User: The target is an SCP domain-containing protein from Roseicyclus: MTPRILALVLMSILAACAPRAGTERISAGGTVDLASAGTQLSFQRAGGGIIRPLLHSPELQAAAEVQAADLGDANRRGQIGASGTALADRLQRAGYSACASVENVANGTSDIRSTIGQWMTNPQQRANILNPEVTQFGFAGSGETWVLVLARPC

The starting binder is this nanobody: EVQLVESGGGVVQPGGSLRLSCAASGFTIKSYAMSWVRQAPGKGPEWVSAITGSSGITYYADSVKGRFTISRDNSKNTLYLQMNSLRPEDTALYYCAKDDGTKPFDGLDISSQGTLVTVSS

Backbone model:
């Protein structure tokens, strides 16, 4: 029990302390395949009856990248539970006028597929992905911290 | 006024190829996401492929990935769908759609006739 829990926590801390801490970059950990992310998100939505694809937006991407960097930096400094900045403020700074917007955050996952899978097991995070009012996404990571921004422009 | 005109459909044998075209007028296709949607006989509409506006990111349904390629020619204001290795289940009426993202689920603007693709031996 305790040794396995400690190993899980250490793995998360090690990922958060990856060598990229010194390069300061707004990017997903490792290679980001935004076309694959959009396809996987749209597939989940189709299973819920939403056939309209969820498409990538550069402005939502910028909003997601700021949050992922902030939360990833906080995790590397050991500030568990940091909240980052408000989504509305990040959308405004990115020049995105949202008529609907929601956000998912994950920690401790290593790729896009496992991150989306984790969100689909949580009722609130699943409801955000299946929200019929959103049409576009941005998806970013920093270490094992992942941020999905979902919105519809006015 | 916005207009989309599809062409390039026809009858082909399994394994064949077709290239669909969607000529746009009244707007610049590079400025918007564009989608291909198809409707097979007796089925509801199915999203096939999309390309985002200025960033040009492409998306494909799993059923067509690796066989279909979406592209556009901005100088001709025309969207394309290259369809290779066609199968009988690709038989459908194909439409293109402008997608500015402002309309939720059932707000895609499909005001065109489409182009029919029939794959049969």
């Amino acid at each position: 029990m305790t040794p396995r829990i400690l190993a899980l926590v250490l793995m998360s801390i090690l990922a958060a302390c990856a060598p990229r801490a010194g390069t300061e970059r707004i990017s997903a950990g490792g290679t980001v395949d935004l076309a694959s992310a959009g396809t996987q998100l749209s597939f989940q939505r189709a299973g819920g009856g939403i056939i309209r694809p969820l498409l990538h937006s550069p402005e939502l991407q910028a909003a997601a990248e700021v949050q992922a960097a902030d939360l990833g930096d906080a995790n590397r400094r050991g500030q568990i539970g940091a909240s980052g900045t408000a989504l509305a403020d990040r959308l405004q700074r990115a020049g995105y006028s949202a008529c609907a917007s929601v956000e998912n955050v994950a920690n401790g996952t290593s790729d896009i597929r496992s991150t989306i899978g984790q969100w689909m097991t949580n009722p609130q995070q699943r409801a955000n992905i299946l929200n019929p009012e959103v049409t576009q996404f941005g998806f970013a990571g920093s270490g094992e911290t992942w941020v999905l921004v979902l919105a519809r422009p006015c | 006024e916005v207009q989309l005109v599809e062409s390039g459909g026809g009858v082909v044998q399994p394994g064949g190829s077709l290239r669909l075209s969607c000529a746009a007028s009244g707007f610049t296709i590079k400025s918007y996401a564009m989608s291909w949607v198809r409707q097979a006989p007796g089925k509801g509409p199915e999203w096939v492929s999309a390309i985002t506006g200025s960033s040009g990111i492409t998306y494909y349904a799993d059923s067509v990935k690796g066989r279909f390629t979406i592209s556009r020619d901005n100088s001709k204001n025309t969207l394309y769908l290259q369809m290779n290795s066609l199968r009988p289940e690709d038989t459908a009426l194909y439409y293109c759609a402008k997608d500015d993202g402002t309309k939720p689920f059932d707000g895609l603007d499909i005001s065109s006739q489409g182009t029919l693709v029939t794959v049969s031996s």

Where do they meet?

Advisor: The site centres on the target loop from Gly49 to His56, together with the helix carrying Ala35 and Gly38, the stretch from Pro132 to Phe137, and the chain's end, Arg152 to Cys154. Numbering is sequential along each chain and follows no antibody scheme. All structures and outcomes here are computed, with none measured experimentally.

User: What does Thr52Gln/Tyr59Thr do to the starting binder?

Advisor: Binder Thr52 grazes target Leu55 and His56, while Tyr59 rests against target Ala35, Gly38 and Leu55. The candidate ranks worse, so the start remains the parent sequence, the one the next replacements are made in. No reliable pose emerges, though threonine plausibly covers less of the helix than a ring does.

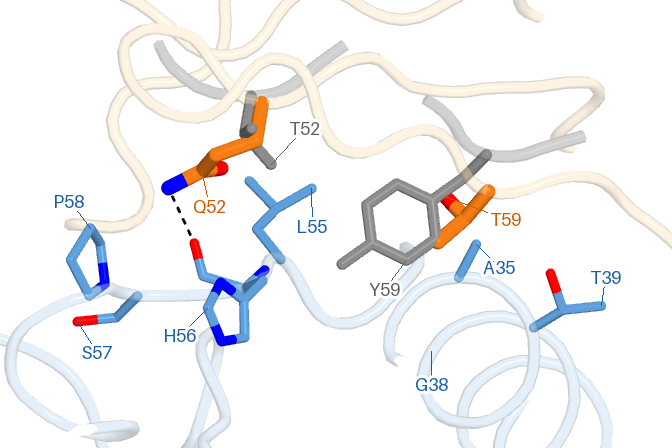
Tyr59Thr and Thr52Gln, with old side chains gray and new ones orange, near target Ala35, Gly38, Leu55 and His56 in blue. Throughout, dashed lines are the polar contacts of just the one model drawn; only those that persist from model to model count as bonds in the text.

User: And Ile57Pro/Asp99Glu?

Advisor: Binder Ile57 touches target Ala35 and His56, and Asp99 forms a salt bridge with target Arg52. Predicted binding is far weaker, with no dependable pose. Proline may distort the backbone, or the longer glutamate may misplace the charge.

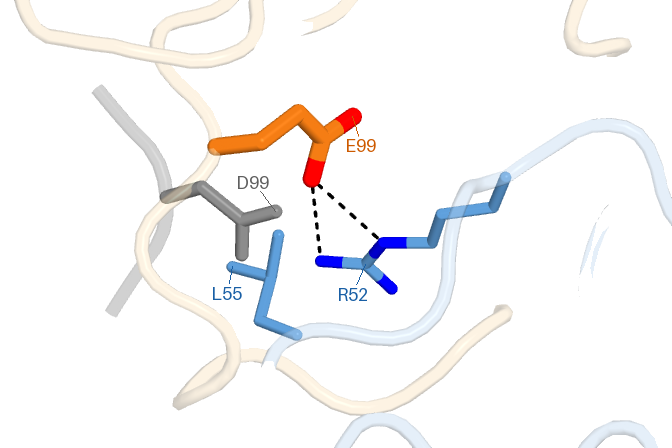
Asp99Glu beside target Arg52 and Leu55.

User: What about Ser35Thr/Thr52Asp?

Advisor: Binder Ser35 has no lasting contact, and Thr52 only brushes target Leu55 and His56. This candidate ranks better and becomes the parent sequence. Thr35 reaches target Pro53, while Asp52 stays marginal. Binder Trp47 gains target Ser42 and Ile51, and Phe105 gains target Pro132, though Ala50 leaves target Leu55. Threonine's extra methyl may suit the proline ring, but neither replacement is tested alone.

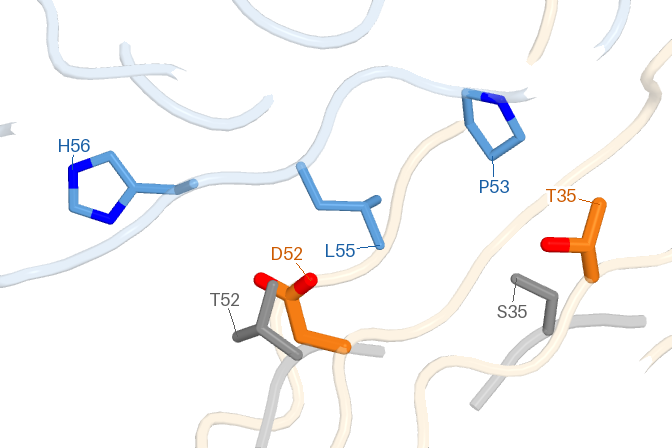
Thr52Asp and Ser35Thr with target Pro53, Leu55 and His56.

User: How does Ile57Ala/Tyr59Gly/Thr102Ala fare?

Advisor: Binder Ile57 meets target Ala35 and His56. Tyr59 now contacts target Ala35, Gly38, Leu55 and Phe137 and hydrogen-bonds to the His56 backbone. Thr102 has a backbone hydrogen bond to target Arg152 and lies against Pro153 and Cys154. The candidate ranks far worse and cannot be placed confidently. Shrinking these side chains together probably strips away too much contact surface.

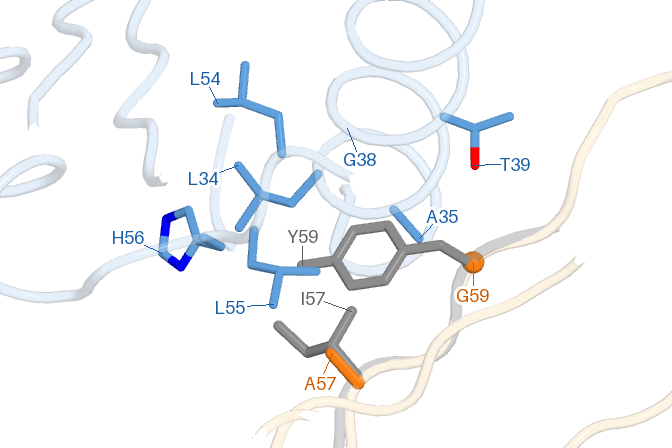
Tyr59Gly and Ile57Ala, laid onto the earlier pose, near target Ala35, Gly38, Leu55 and His56.

User: What happens with Thr35Ser/Ile57Leu/Phe105Tyr?

Advisor: Binder Thr35 touches target Pro53, Ile57 touches target Ala35 and His56, and Phe105 sits on target Pro132 and Glu133. This one is predicted to bind more weakly. Ser35 nearly loses target Pro53, and Leu57 keeps only target Ala35. Tyr105 lies along target Ile50, Ile51 and Arg52, bonding backbone to backbone with Pro132. The losses at binder positions 35 and 57 may outweigh whatever tyrosine offers.

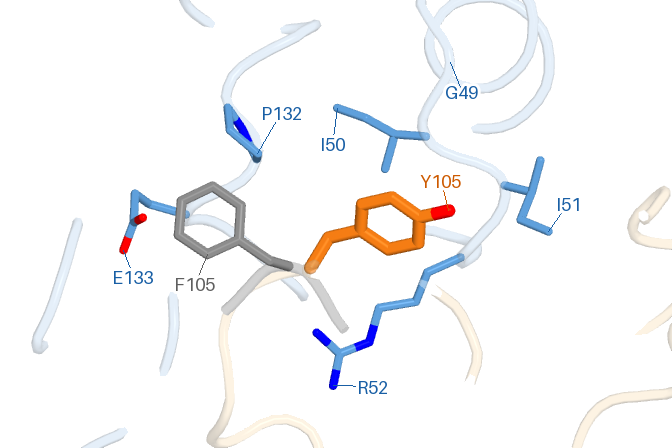
Phe105Tyr among target Ile50, Ile51, Arg52, Pro132 and Glu133.

User: And Pro104Val/Gly107Leu?

Advisor: Binder Pro104 leans on target Glu133 and Arg152, and Gly107 skims target Arg52. The pair ranks worse. Val104 makes only faint contacts, Leu107 makes no steady ones, and binder Thr35, Trp47 and Tyr59 all lose contacts. Proline's rigidity and glycine's freedom to turn may help shape this binder loop.

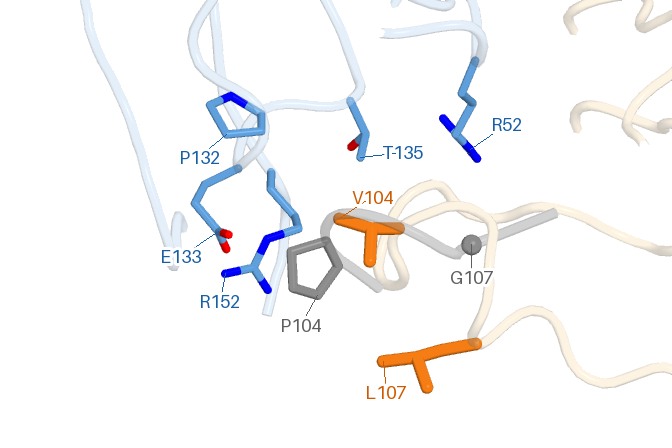
Pro104Val and Gly107Leu near target Arg52, Glu133 and Arg152.

User: What about Tyr59Glu/Gly107Asn?

Advisor: Binder Tyr59 spans the target's helix and central loop, while Gly107 hardly reaches target Arg52. Binding is predicted to be much weaker. With no trustworthy pose the cause is uncertain, but a charged glutamate seems poorly suited to tyrosine's largely nonpolar patch.

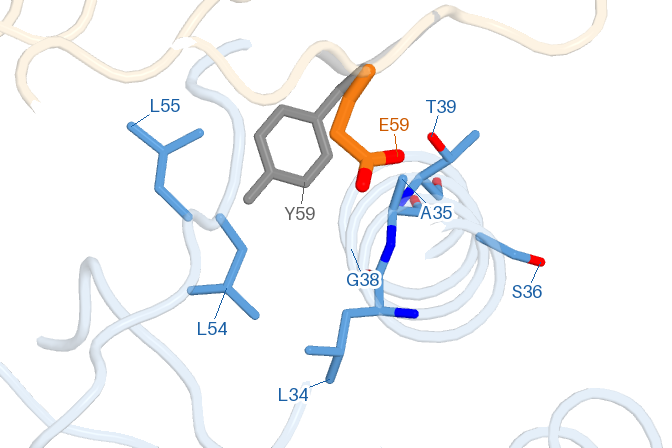
Tyr59Glu, laid onto the earlier pose, by target Ala35, Gly38 and Leu55.

User: How does Tyr59Thr/Pro104Asn compare?

Advisor: Binder Tyr59 covers that same patch, and Pro104 meets target Glu133 and Arg152. The candidate ranks far worse, again without a reliable pose. Losing either the aromatic surface or the loop's stiffness could be responsible.

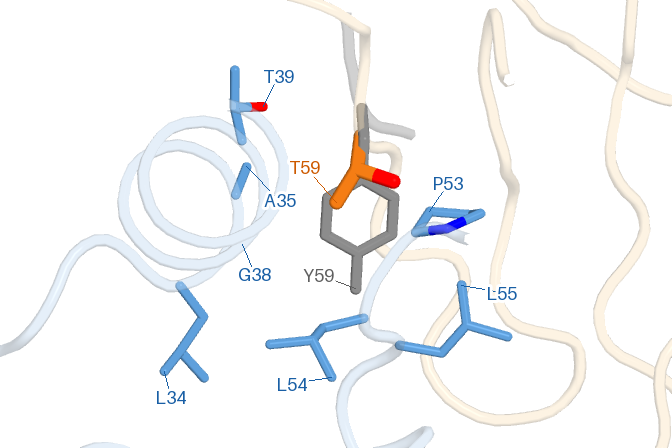
Tyr59Thr with target Ala35, Gly38, Thr39 and Leu55.

User: What does Gly101Ala/Thr102Ile/Phe105Tyr do?

Advisor: Binder Gly101 and Thr102 make backbone hydrogen bonds to target Thr135 and Arg152 respectively, and Phe105 touches target Pro132 and Glu133. This candidate is predicted to bind far more tightly and becomes the parent sequence. Those bonds persist, Ala101 adds target Gln136 and Pro153, and Ile102 keeps threonine's contacts. Tyr105 lines target Ile50 to Arg52, hydrogen-bonding to the Ile51 backbone and, through its own backbone, to Pro132. Filling a small gap and adding polar anchors probably help, though the credit cannot be divided.

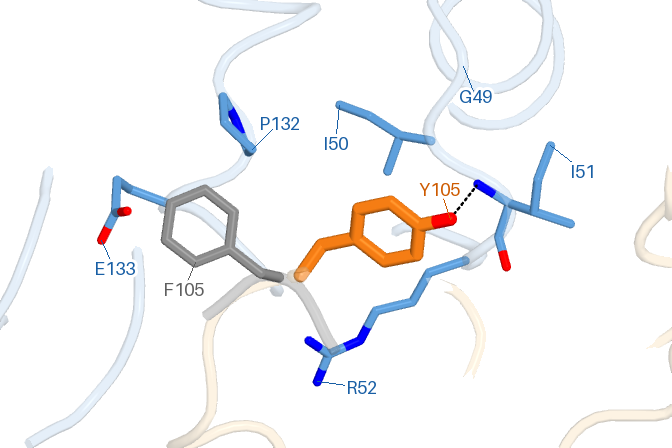
Phe105Tyr beside target Ile50, Ile51, Arg52 and Pro132.

User: And Asp52Glu/Tyr105Lys?

Advisor: Binder Asp52 grazes target Leu55 and His56, while Tyr105 has the contacts just described. The result ranks far worse. Glu52 now engages both of those target residues and bonds to the His56 backbone, but Lys105 merely brushes target Arg52. The likely cost is that lysine gives up tyrosine's contacts and finds no substitute.

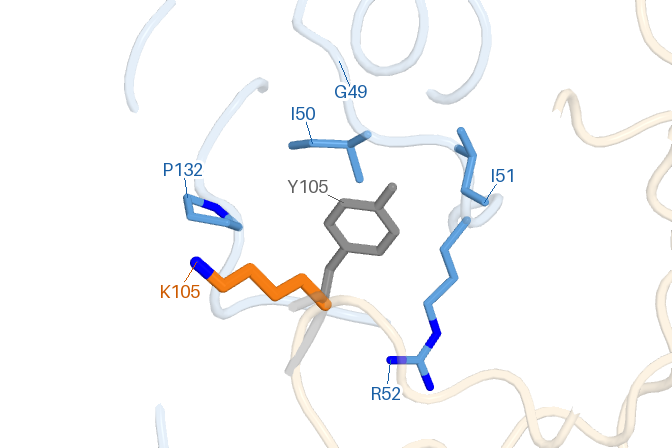
Tyr105Lys near target Ile50, Ile51, Arg52 and Pro132.

User: What about Ala33Gly/Ile102Thr?

Advisor: Binder Ala33 scarcely meets target Leu55, and Ile102 lies along target Arg152 to Cys154. The candidate ranks better and is the new parent sequence. Contacts at both positions are unchanged, but binder Asp52 settles against target Leu55 and Ser55 hydrogen-bonds to target His56. A subtle repositioning may be responsible, since the replaced residues' own contacts do not explain the gain.

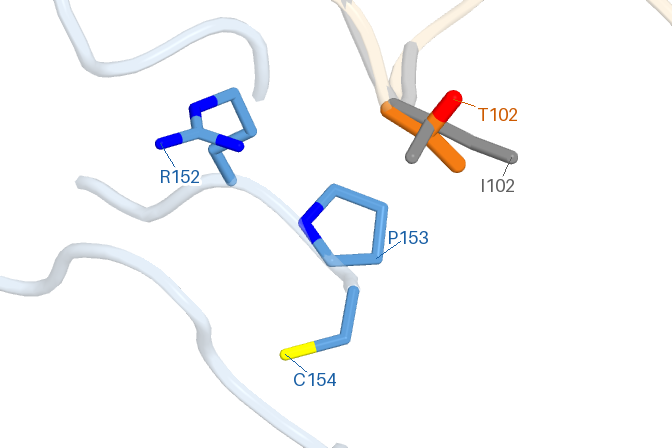
Ile102Thr with target Arg152, Pro153 and Cys154.

User: How does Ile51Leu/Ala101Tyr fare?

Advisor: Binder Ile51 skims target Leu55, and Ala101 sits against target Gln136 and Pro153 while bonding to Thr135. Much weaker binding is predicted. Leu51 has no steady contact, and Tyr101 keeps alanine's partners and adds target Leu55. New contacts appear elsewhere, but binder Ser55 loses its bond to target His56 and Tyr105 leaves target Arg52. The bulky ring may nudge the interface out of alignment.

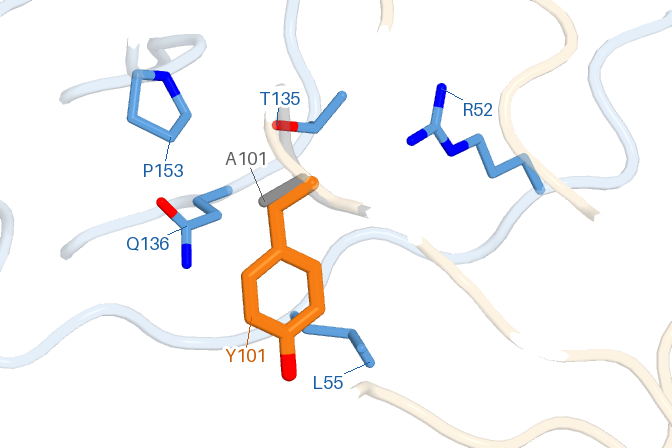
Ala101Tyr among target Leu55, Thr135, Gln136 and Pro153.

User: And Asp52Gln/Tyr59Thr?

Advisor: Binder Asp52 touches target Leu55, and Tyr59 reaches target Ala35, Gly38, Leu55, His56 and Phe137. This ranks far worse. Gln52 bonds to the target His56 backbone, but Thr59 retains only target Gly38, and binder Ser55 and Ile57 also lose contacts. Threonine appears too short to bridge helix and loop.

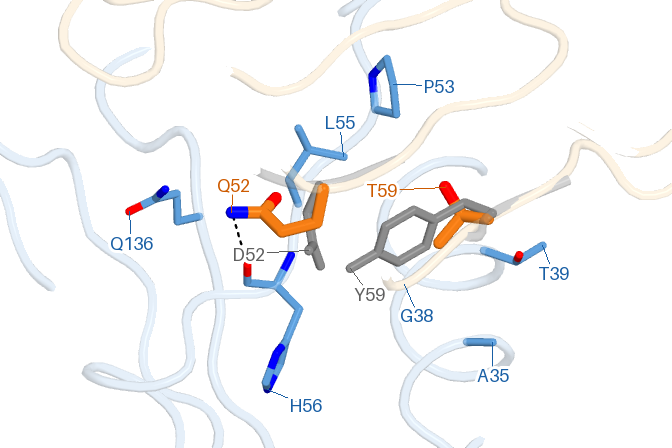
Tyr59Thr and Asp52Gln, with the old binder laid onto the new pose, near target Ala35, Gly38, Leu55 and His56.

User: What happens with Asp52Tyr/Asp100Lys?

Advisor: Binder Asp52 rests on target Leu55, and Asp100 bonds through its backbone to target Arg52. The candidate is predicted to bind far more weakly. Both contacts survive, and Tyr52 adds a hydrogen bond to target Gln136, but binder Ser55 loses target His56 and Ile57 loses target Leu34. Tyrosine's bulk or a positive charge near the target arginine could be the cause.

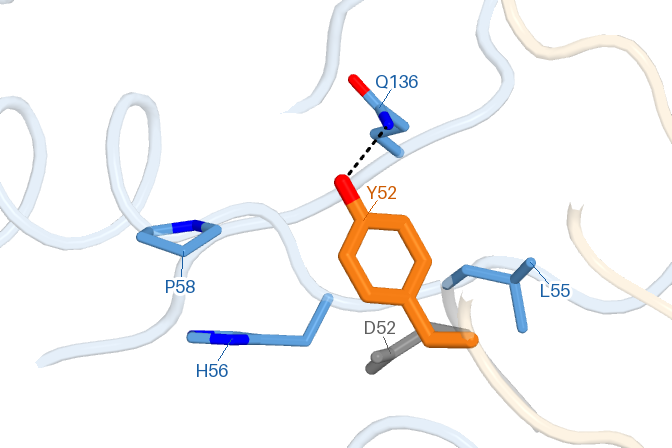
Asp52Tyr beside target Leu55, His56, Pro58 and Gln136.

User: What about Thr102Ser/Tyr105Arg?

Advisor: Binder Thr102 contacts target Arg152 to Cys154, and Tyr105 contacts target Ile50, Arg52 and Pro132. The ranking is about level, and the parent sequence stays. Ser102 lets go of target Cys154, while Arg105 trades tyrosine's contacts for a salt bridge with target Glu133. That bridge may compensate, along with new contacts from binder Pro45 and Leu108.

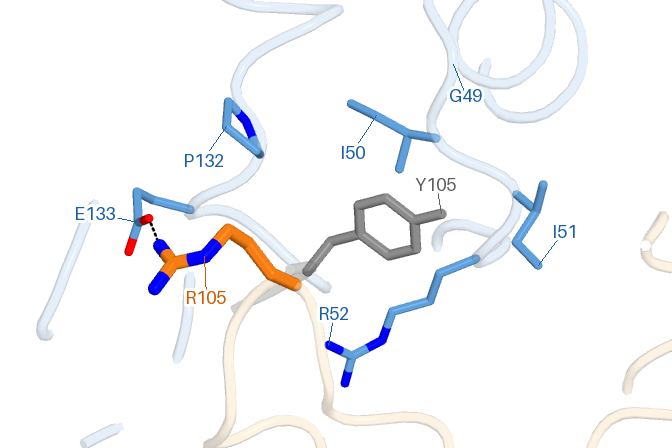
Tyr105Arg near target Ile50, Arg52, Pro132 and Glu133.

User: And Ser54Trp/Ser55Ile?

Advisor: Binder Ser54 touches target Pro58, and Ser55 bonds to target His56. Predicted binding is essentially unchanged, so the parent sequence is kept. Trp54 finds no steady partner and Ile55 only grazes target Pro58. Binder Asp52 swaps target Leu55 for a bond to the His56 backbone, perhaps offsetting the loss.

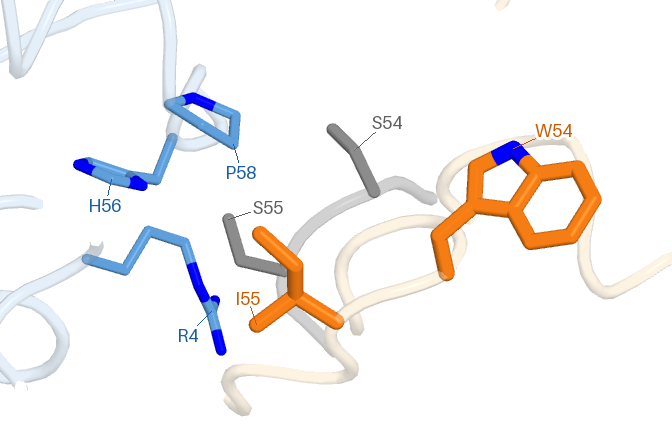
Ser55Ile and Ser54Trp with target Arg4, His56 and Pro58.

User: How does Asp52Asn/Tyr59Thr/Ala101Gln compare?

Advisor: Binder Asp52 meets target Leu55, Tyr59 bridges the target's helix and loop, and Ala101 contacts target Thr135, Gln136 and Pro153. The candidate ranks far worse. Asn52 bonds to the target His56 backbone, Thr59 touches only target Gly38, and Gln101 gains target Leu55 but loses Pro153. The missing ring is a likely cause, though glutamine's size may contribute.

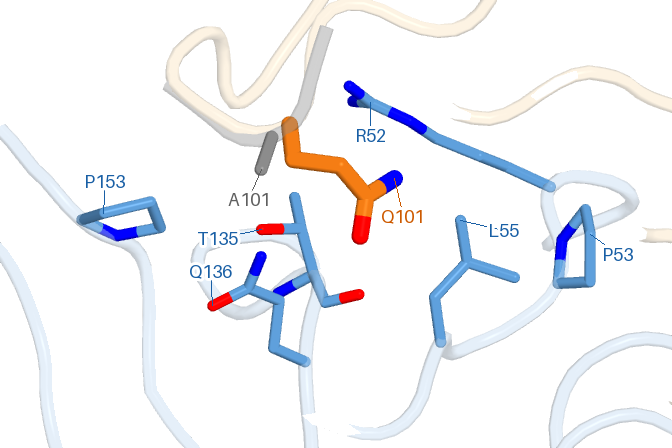
Ala101Gln among target Leu55, Thr135, Gln136 and Pro153.

User: Which candidate ranks best overall?

Advisor: The one carrying Ala33Gly/Ser35Thr/Thr52Asp/Gly101Ala/Phe105Tyr, which ranks far better than the start and has a confidently predicted interface: EVQLVESGGGVVQPGGSLRLSCAASGFTIKSYGMTWVRQAPGKGPEWVSAIDGSSGITYYADSVKGRFTISRDNSKNTLYLQMNSLRPEDTALYYCAKDDATKPYDGLDISSQGTLVTVSS

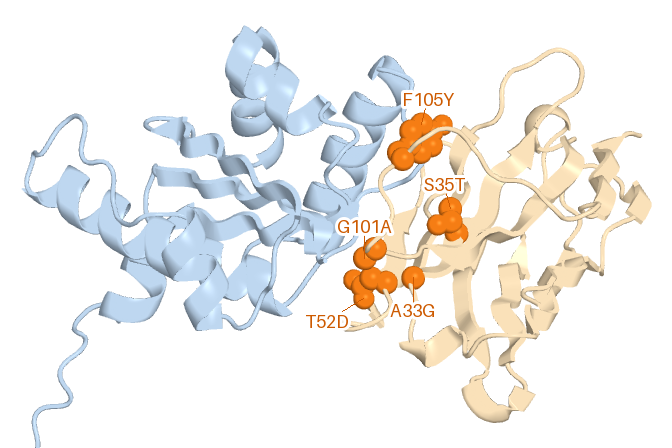
The whole final complex, with the target pale blue, the binder pale orange and side chains that differ from the start as orange spheres.

User: What does this target want from a binder?

Advisor: The predictions favor broad nonpolar contact secured by hydrogen bonds, although replacements always come in groups, so each position's role is inferred. Binder Tyr59, beside Ile57, bridges the target's helix and central loop, and every candidate that replaces it ranks worse. Binder Thr35 and Trp47 cover target Pro53, while Asp99 supplies a short acidic partner for target Arg52.

Binder residues 100 to 103 attach through backbone hydrogen bonds, with a small alanine favored at 101 and proline following at 104. Position 102 appears to accept threonine, isoleucine or serine. At 105, tyrosine fits along the target loop, and arginine reaching target Glu133 looks comparable. Glycine at 33 and aspartate at 52 belong to the best combination, while binder positions 54 and 55 seem tolerant.

The predictions argue against small or charged residues at binder position 59, bulk at 101, lysine at 100 or 105, and disturbing Ile57, Pro104 or Gly107. Extra contacts from a larger side chain often fail to pay when neighbouring contacts are lost.